# A nanobody against a HigA family antidote protein

A tyrosine stands out on one helix of this site, with two glutamates and an arginine beside it and a hydrophobic patch nearby. It belongs to the target, a HigA family addiction module antidote protein from Bacteroidales.

Target sequence: MNELTAYIPTHPGAVIKEELEYRQISQKKFAELVSMPYSMLNEILNGKRPVSAEFALSVEAALGISADLLGRMQTRYNFTLARKDQKTLARLDAIRNICASLL

Starting nanobody: QVQLQESGGGSVQAGGSLRLSCVASGSTSPAQQTDWYRQAPGKQRELVAGIIGHAYKRYGDFVKGRFTISRDNAKNTVYLQMDSLKPEDTAVYYCAAEYRLPDGGIATYWGHGTQVTVSS

This is the structural model for those sequences.
Amino acid sequence: MNELTAYIPTHPGAVIKEELEYRQISQKKFAELVSMPYSMLNEILNGKRPVSAEFALSVEAALGISADLLGRMQTRYNFTLARKDQKTLARLDAIRNICASLL
Amino acid sequence: QVQLQESGGGSVQAGGSLRLSCVASGSTSPAQQTDWYRQAPGKQRELVAGIIGHAYKRYGDFVKGRFTISRDNAKNTVYLQMDSLKPEDTAVYYCAAEYRLPDGGIATYWGHGTQVTVSS
């Protein structure tokens, strides 16, 4: 099959990245503003590292994007990827089998 | 209290274009997220397009490429430009906007909808 084109959920870092580009704020300058190493910020903005609550609050303070919105997006992203991961699915099946035998 | 009003709907022939507007009133801050949904009779409501902040845009799979969401910050208005319309796009189109409230809560407001009808 061709594979289904998997729906890839939006990582909240993409929202932040596009907002910075819109405002013409470099990632390097934004890393300084929020007291974060540039490499860590870059990873967040490219979806390689999660948006933490503390960072989401810093983004809200700096750019006005709701920290709650960013947190909900991160949670949806995490679960969507985990539910598609075959190793996770196999582990969940094993857990269900073990727990069923405990009834 | 925020109120959303859609406009710009109507009837067009297949291949035509329409521009929907969603004007918000009653808020001193911009919406954190504004989305367009549509619902045809007998079908589930589905996301058409959304905008988060000033720049991040998303589209339902079926409309990518034909529709464009945008916002005019000065007018507190979000637009949906719909091109290359098909009869299957016939539906009531709603805007929905999410706001952070002063107490830290989140509220979503919906407009009343605008009808779009595309004839073959």

All structures and binding effects here are computed from a model's assessment of the interface, not measured. Numbering is sequential along each chain, not by an antibody scheme, and residues are the binder's unless labelled as the target's. Each design mutates the incumbent, the best design so far.

## CDR2 and the hydrophobic patch

The first design is I52→W. In CDR2, I52 rests on target V15, L69 and M73. The model estimates that the mutation sharply diminishes binding. No reliable pose emerges, probably because the indole is too bulky for this patch.

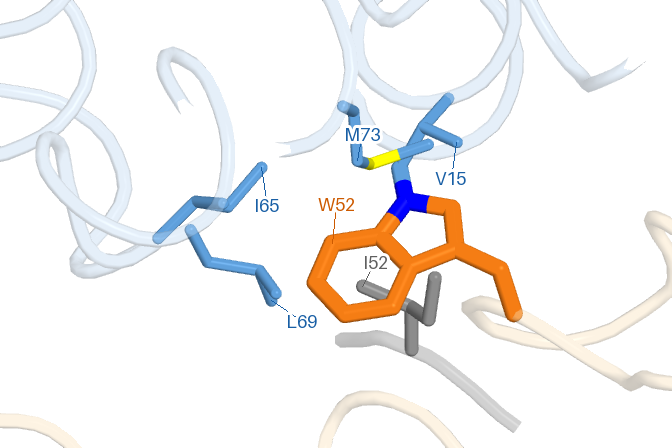
I52→W near target V15, I65, L69 and M73, with the old side chain gray, the new one orange and target residues blue. Only one of the repeated predictions is pictured each time, with dashes for its possible hydrogen bonds; the text follows the consensus of the predictions, so the two can differ.

I52→L + Y56→A changes the same isoleucine along with Y56, which lies against target T10, A14, V15 and E18 and hydrogen bonds to that threonine. With both applied, binding should weaken greatly. The model cannot place the binder confidently. Losing the ring and moving the branch point at 52 are both plausible causes.

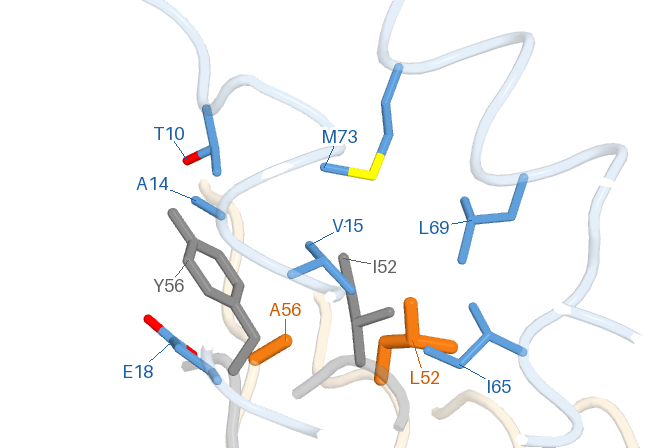
I52→L + Y56→A among target T10, A14, V15, E18, L69 and M73.

I52→L + R100→Y pairs the leucine with a CDR3 mutation, where R100 forms a salt bridge to target E60. Per the model, binding moves steeply downward. The pose is again uncertain. Leucine is common to both double mutants and so is suspect, but neither isolates it.

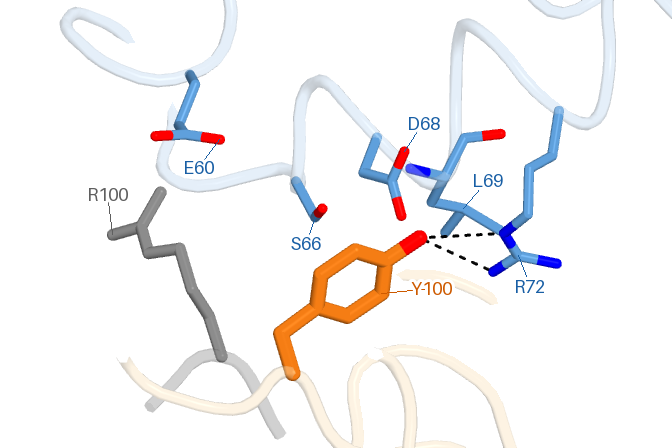
R100→Y near target E60, S66, D68, L69 and R72.

## CDR2 and CDR3 at the polar rim

In H54→K + Y56→F, the tyrosine's hydroxyl is removed and H54 is replaced. That histidine touches target E19 and Y22, bonding to the glutamate through both backbone and side chain. Relative to the incumbent, still the starting sequence, the predicted association weakens. K54 keeps the packing and backbone bond but loses the side-chain bond, and its charge may be repelled by nearby target R23. F56 packs as before, without the bond to target T10.

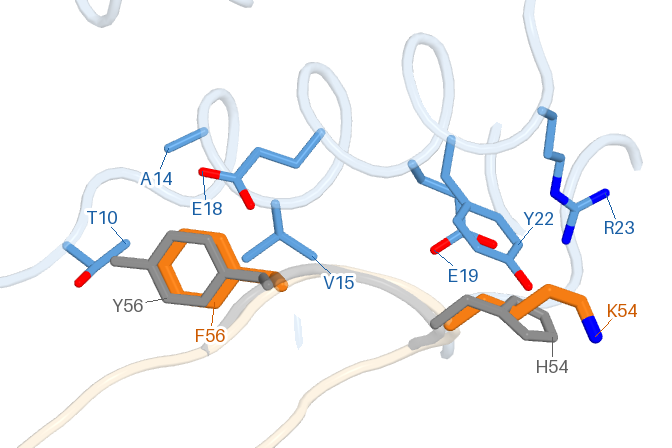
H54→K + Y56→F with target T10, V15, E18, E19, Y22 and R23.

R100→M replaces the arginine paired with target E60. There is reason to expect stronger binding, and this design becomes the incumbent. M100 lies against target E60 and S66, Q32 in CDR1 moves its packing from target S66 to target L69, and E98 now sits near target D68. A flexible, uncharged chain may suit this spot better than a salt bridge that is costly to desolvate.

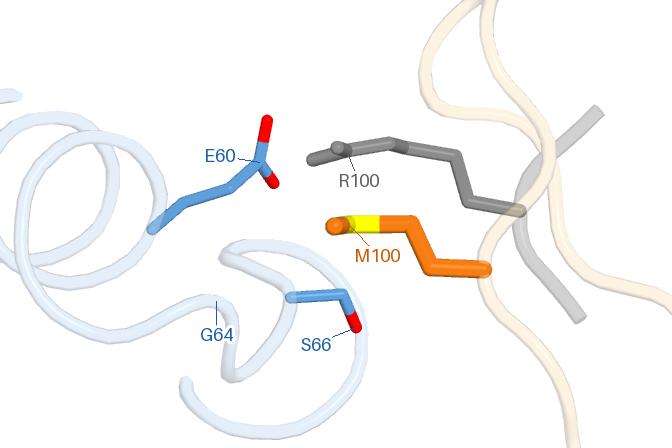
R100→M beside target E60, G64 and S66.

A55→V enlarges a CDR2 residue that touches target E18 and Y22. The predicted outcome is a loss of binding. Valine meets the same residues, while Q32 trades a hydrogen bond to target S66 for packing. These contacts explain little, though a branched side chain may crowd the helix.

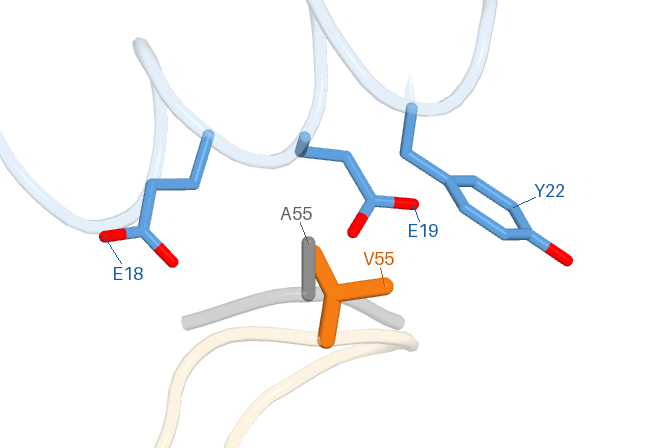
A55→V against target E18, E19 and Y22.

T108→D puts an acid at a CDR3 position with no lasting target contact. The model estimates essentially unchanged binding, and the mutation is not kept. D108 finds no steady partner either, which may be why, although E98 is no longer close to target D68.

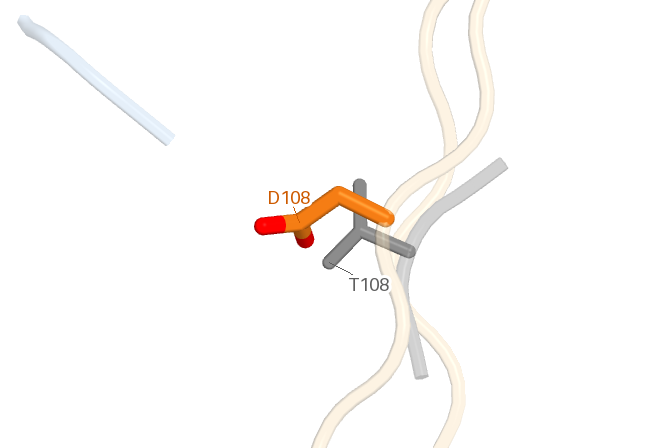
T108→D, with no target residue near enough to draw.

I52→M + G53→A alters I52, now resting on target V15 and M73, and the adjacent glycine, which only grazes target E19. With this pair applied, binding should weaken substantially. The nanobody adopts a different pose, with M52 on target A14, V15 and E18. The longer chain or the added methyl may be incompatible with the original seating.

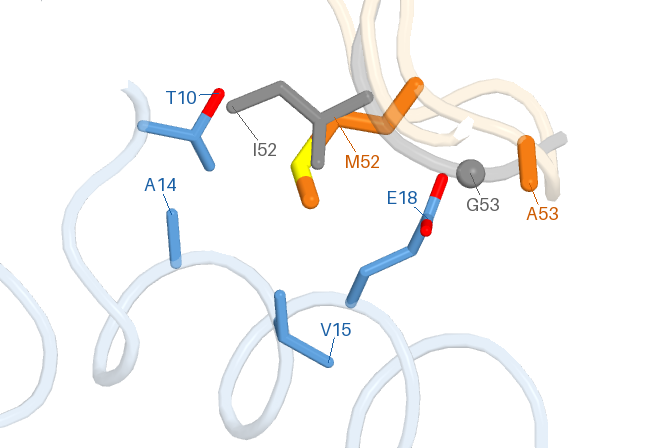
Overlay of I52→M + G53→A near target T10, A14, V15 and E18.

E98→V removes a CDR3 acid that forms a salt bridge with target R72 but also lies near the like charge of target D68. Per the model, binding moves upward, and V98 joins M100 in the incumbent. Valine makes no persistent contact itself. Q32 gains a bond to the backbone of target G64 and packing on target I65 and S66, giving up its bond to the serine's side chain and its contact with target L69. The gain may come from relieved repulsion or from this resettling of CDR1.

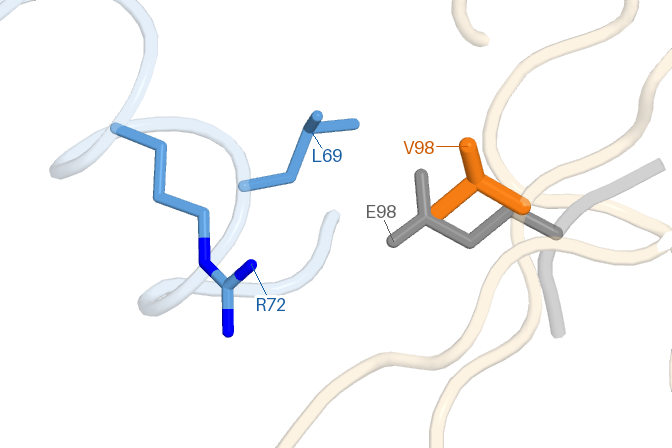
E98→V near target L69 and R72.

## CDR2 along the target's first helix

Y56→F, now alone, removes the hydroxyl from the ring that bonds to target T10 and covers target A14, V15 and E18. Relative to the incumbent, the modelled association is about the same, and tyrosine stays. Phenylalanine keeps all the packing, so the hydrogen bond appears dispensable. This points to K54 as the likelier cost in H54→K + Y56→F, although the background differs.

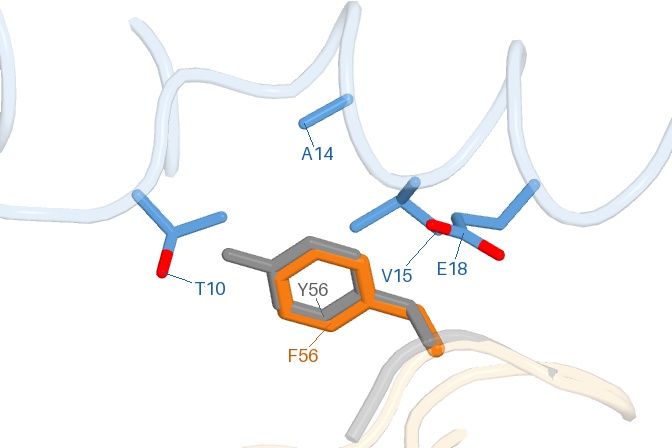
Y56→F against target T10, A14, V15 and E18.

R58→K changes a CDR2 residue that just brushes target T10. There is reason to expect neither stronger nor weaker binding, so arginine remains. Lysine comes near target R76, and the like charges seem tolerable at this peripheral position.

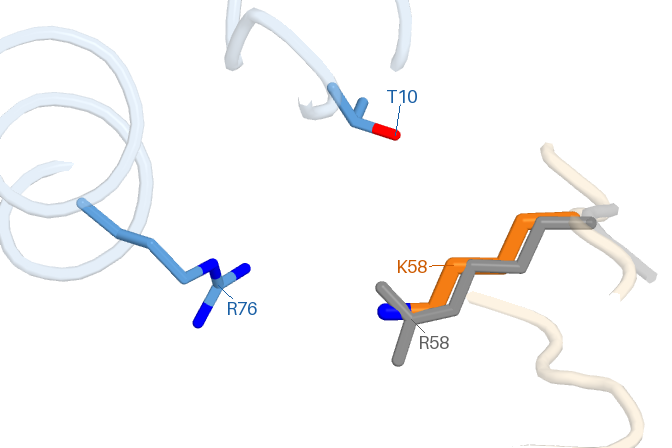
R58→K near target T10 and R76.

H54→R + G105→T replaces the histidine on target E19 and Y22, plus a CDR3 glycine in faint contact with target D68. The computed outcome is a large loss of binding. There is no dependable pose to inspect. Arginine could be repelled by target R23, as suspected for lysine, or threonine could strain CDR3.

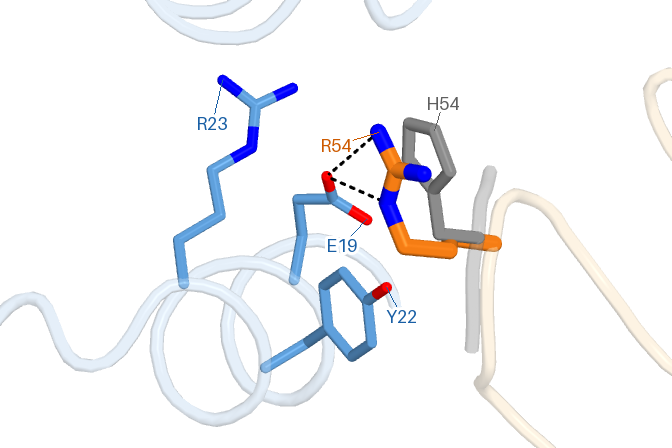
H54→R beside target E19, Y22 and R23.

Y56→R exchanges the ring on target T10, A14, V15 and E18 for a charged chain. The model estimates severely diminished binding. It finds no convincing pose, even with target E18 available as a charge partner. Since phenylalanine is tolerated, this surface probably favors a flat, largely nonpolar side chain.

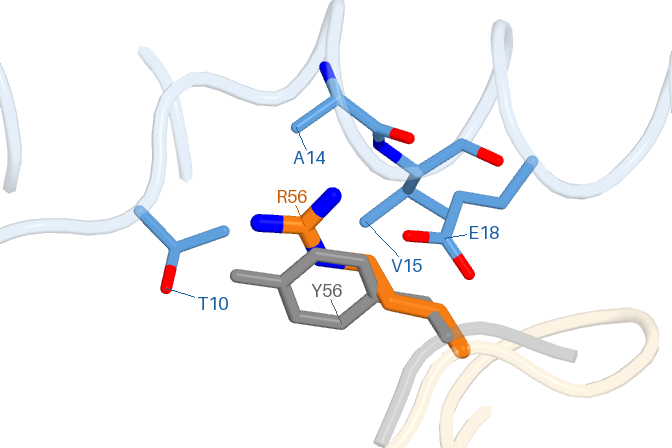
Overlay of Y56→R with target T10, A14, V15 and E18.

## The surface around target L69

I52→V trims one carbon from the residue touching target V15 and M73. With it applied, binding should persist about unchanged, and isoleucine is retained. Valine reaches only target V15. Both side chains branch at the beta carbon, so compact shape may matter more here than reach.

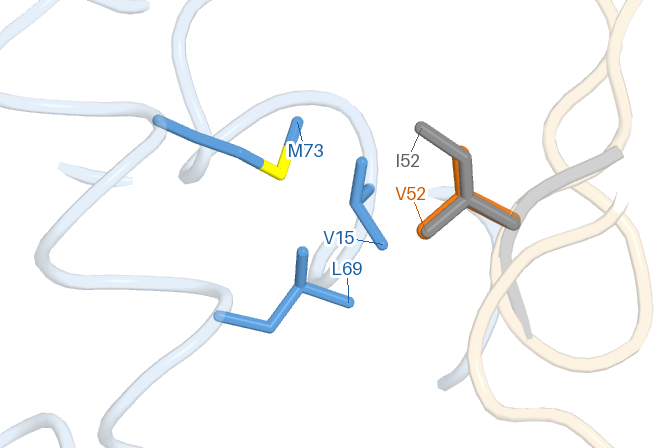
I52→V near target V15, L69 and M73.

I106→R puts a charge on a CDR3 residue that lies across target D68, L69 and R72. Per the model, binding drops far below the incumbent's. R106 forms salt bridges with target E60 and D68 but leaves target L69 and R72, and the pose shifts. Q32 loses target I65 and its bond to the backbone of target S66, while I52 slides from target M73 to target L69. The new ion pairs apparently cannot repay the disrupted fit.

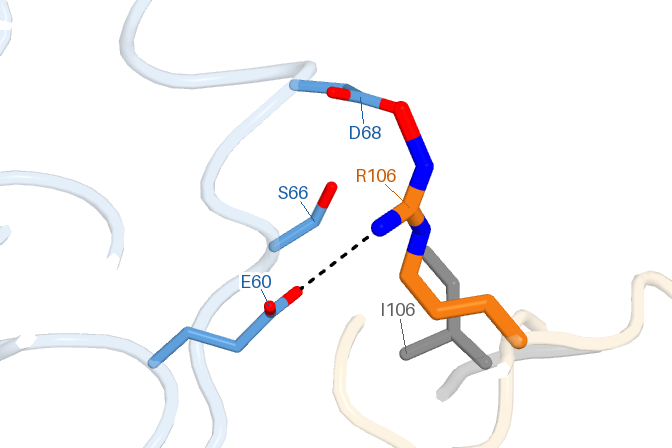
Overlay of I106→R with target E60, S66 and D68.

Q33→Y + I52→K changes a CDR1 glutamine that skims target L69 and the isoleucine on target V15 and M73. Relative to the incumbent, the predicted association is much weaker. No pose is trustworthy. Burying lysine in a hydrophobic patch is a likely penalty, though the tyrosine's share is unknown.

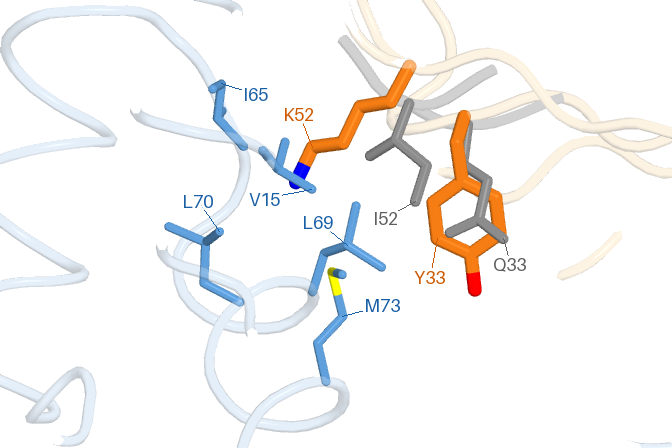
Overlay of Q33→Y + I52→K with target V15, I65, L69, L70 and M73.

## The flanks at target E19 and R72

H54→S + T108→D shrinks the residue on target E19 and Y22 and replaces T108, which still has no steady partner. There is reason to expect stronger binding, and both mutations enter the incumbent. S54 keeps the backbone and side-chain bonds to target E19 and still touches target Y22. D108 now forms a salt bridge with target R72, perhaps because E98 no longer competes for it.

Elsewhere, Q33 settles on target L69, R58 takes over from Y56 in bonding to target T10, and A55 leaves target E18. The earlier neutral result for T108→D comes from a design containing E98, so neither mutation can claim this gain alone.

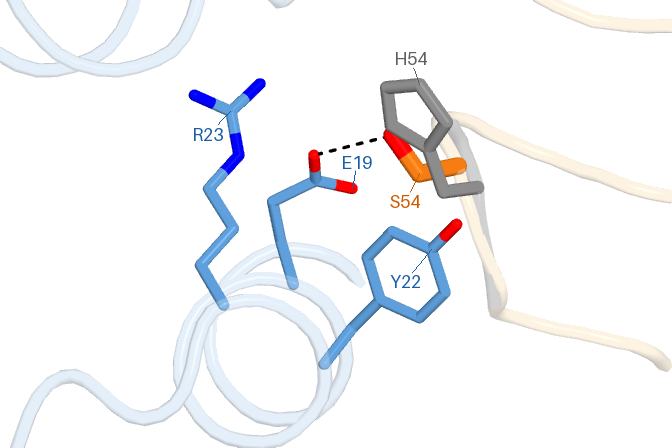
H54→S beside target E19, Y22 and R23.

S54→M + Y56→M replaces the serine bonded to target E19 and the ring on target T10, A14, V15 and E18. The predicted outcome is a heavy loss of binding, and the incumbent stands. M54 touches target E19 and Y22 but keeps only the backbone bond, and M56 does not contact target T10. The missing polar bond and the missing ring may both contribute.

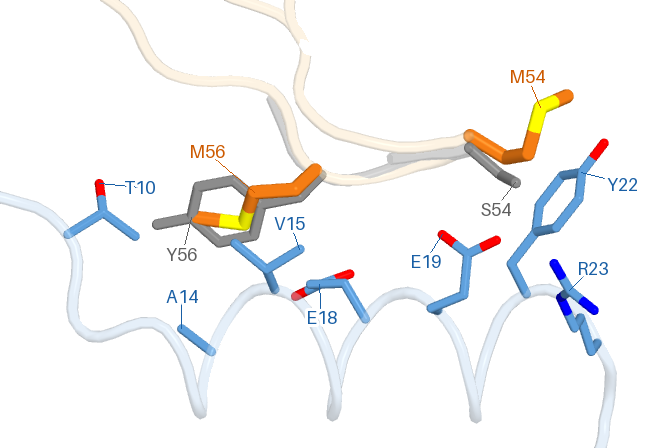
S54→M + Y56→M with target T10, A14, V15, E18, E19 and Y22.

## The whole interface

The best design overall carries H54→S + E98→V + R100→M + T108→D. It is predicted to bind far better than the start, with a confidently modelled interface.

Final sequence: QVQLQESGGGSVQAGGSLRLSCVASGSTSPAQQTDWYRQAPGKQRELVAGIIGSAYKRYGDFVKGRFTISRDNAKNTVYLQMDSLKPEDTAVYYCAAVYMLPDGGIADYWGHGTQVTVSS

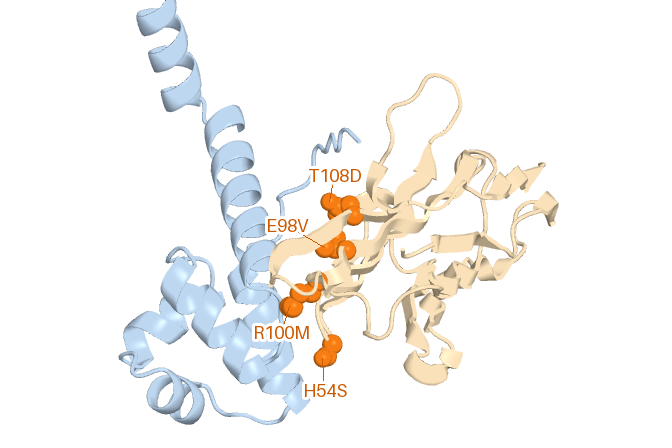
The final complex, with the target pale blue, the binder pale orange and side chains that differ from the start as orange spheres.

The predictions favor a nonpolar core: a compact, beta-branched residue at 52 against target V15, an aromatic ring at 56 over target A14, V15 and E18, and isoleucine at 106 across target D68, L69 and R72. Around it they favor a small hydrogen-bonding residue at 54 for target E19, alanine at 55, and methionine at 100 against target E60 and S66. Q32, never mutated, holds the backbone of target G64 and S66. Position 98 does better as valine than as glutamate, and in the best design target R72 pairs with an acid at 108 instead.

The predictions disfavor tryptophan at 52, valine at 55, and arginine at 56 or 106, even where it adds salt bridges. Long or charged residues at 52 and 54 also look unfavorable, as does leucine at 52, though that evidence comes only from paired mutations.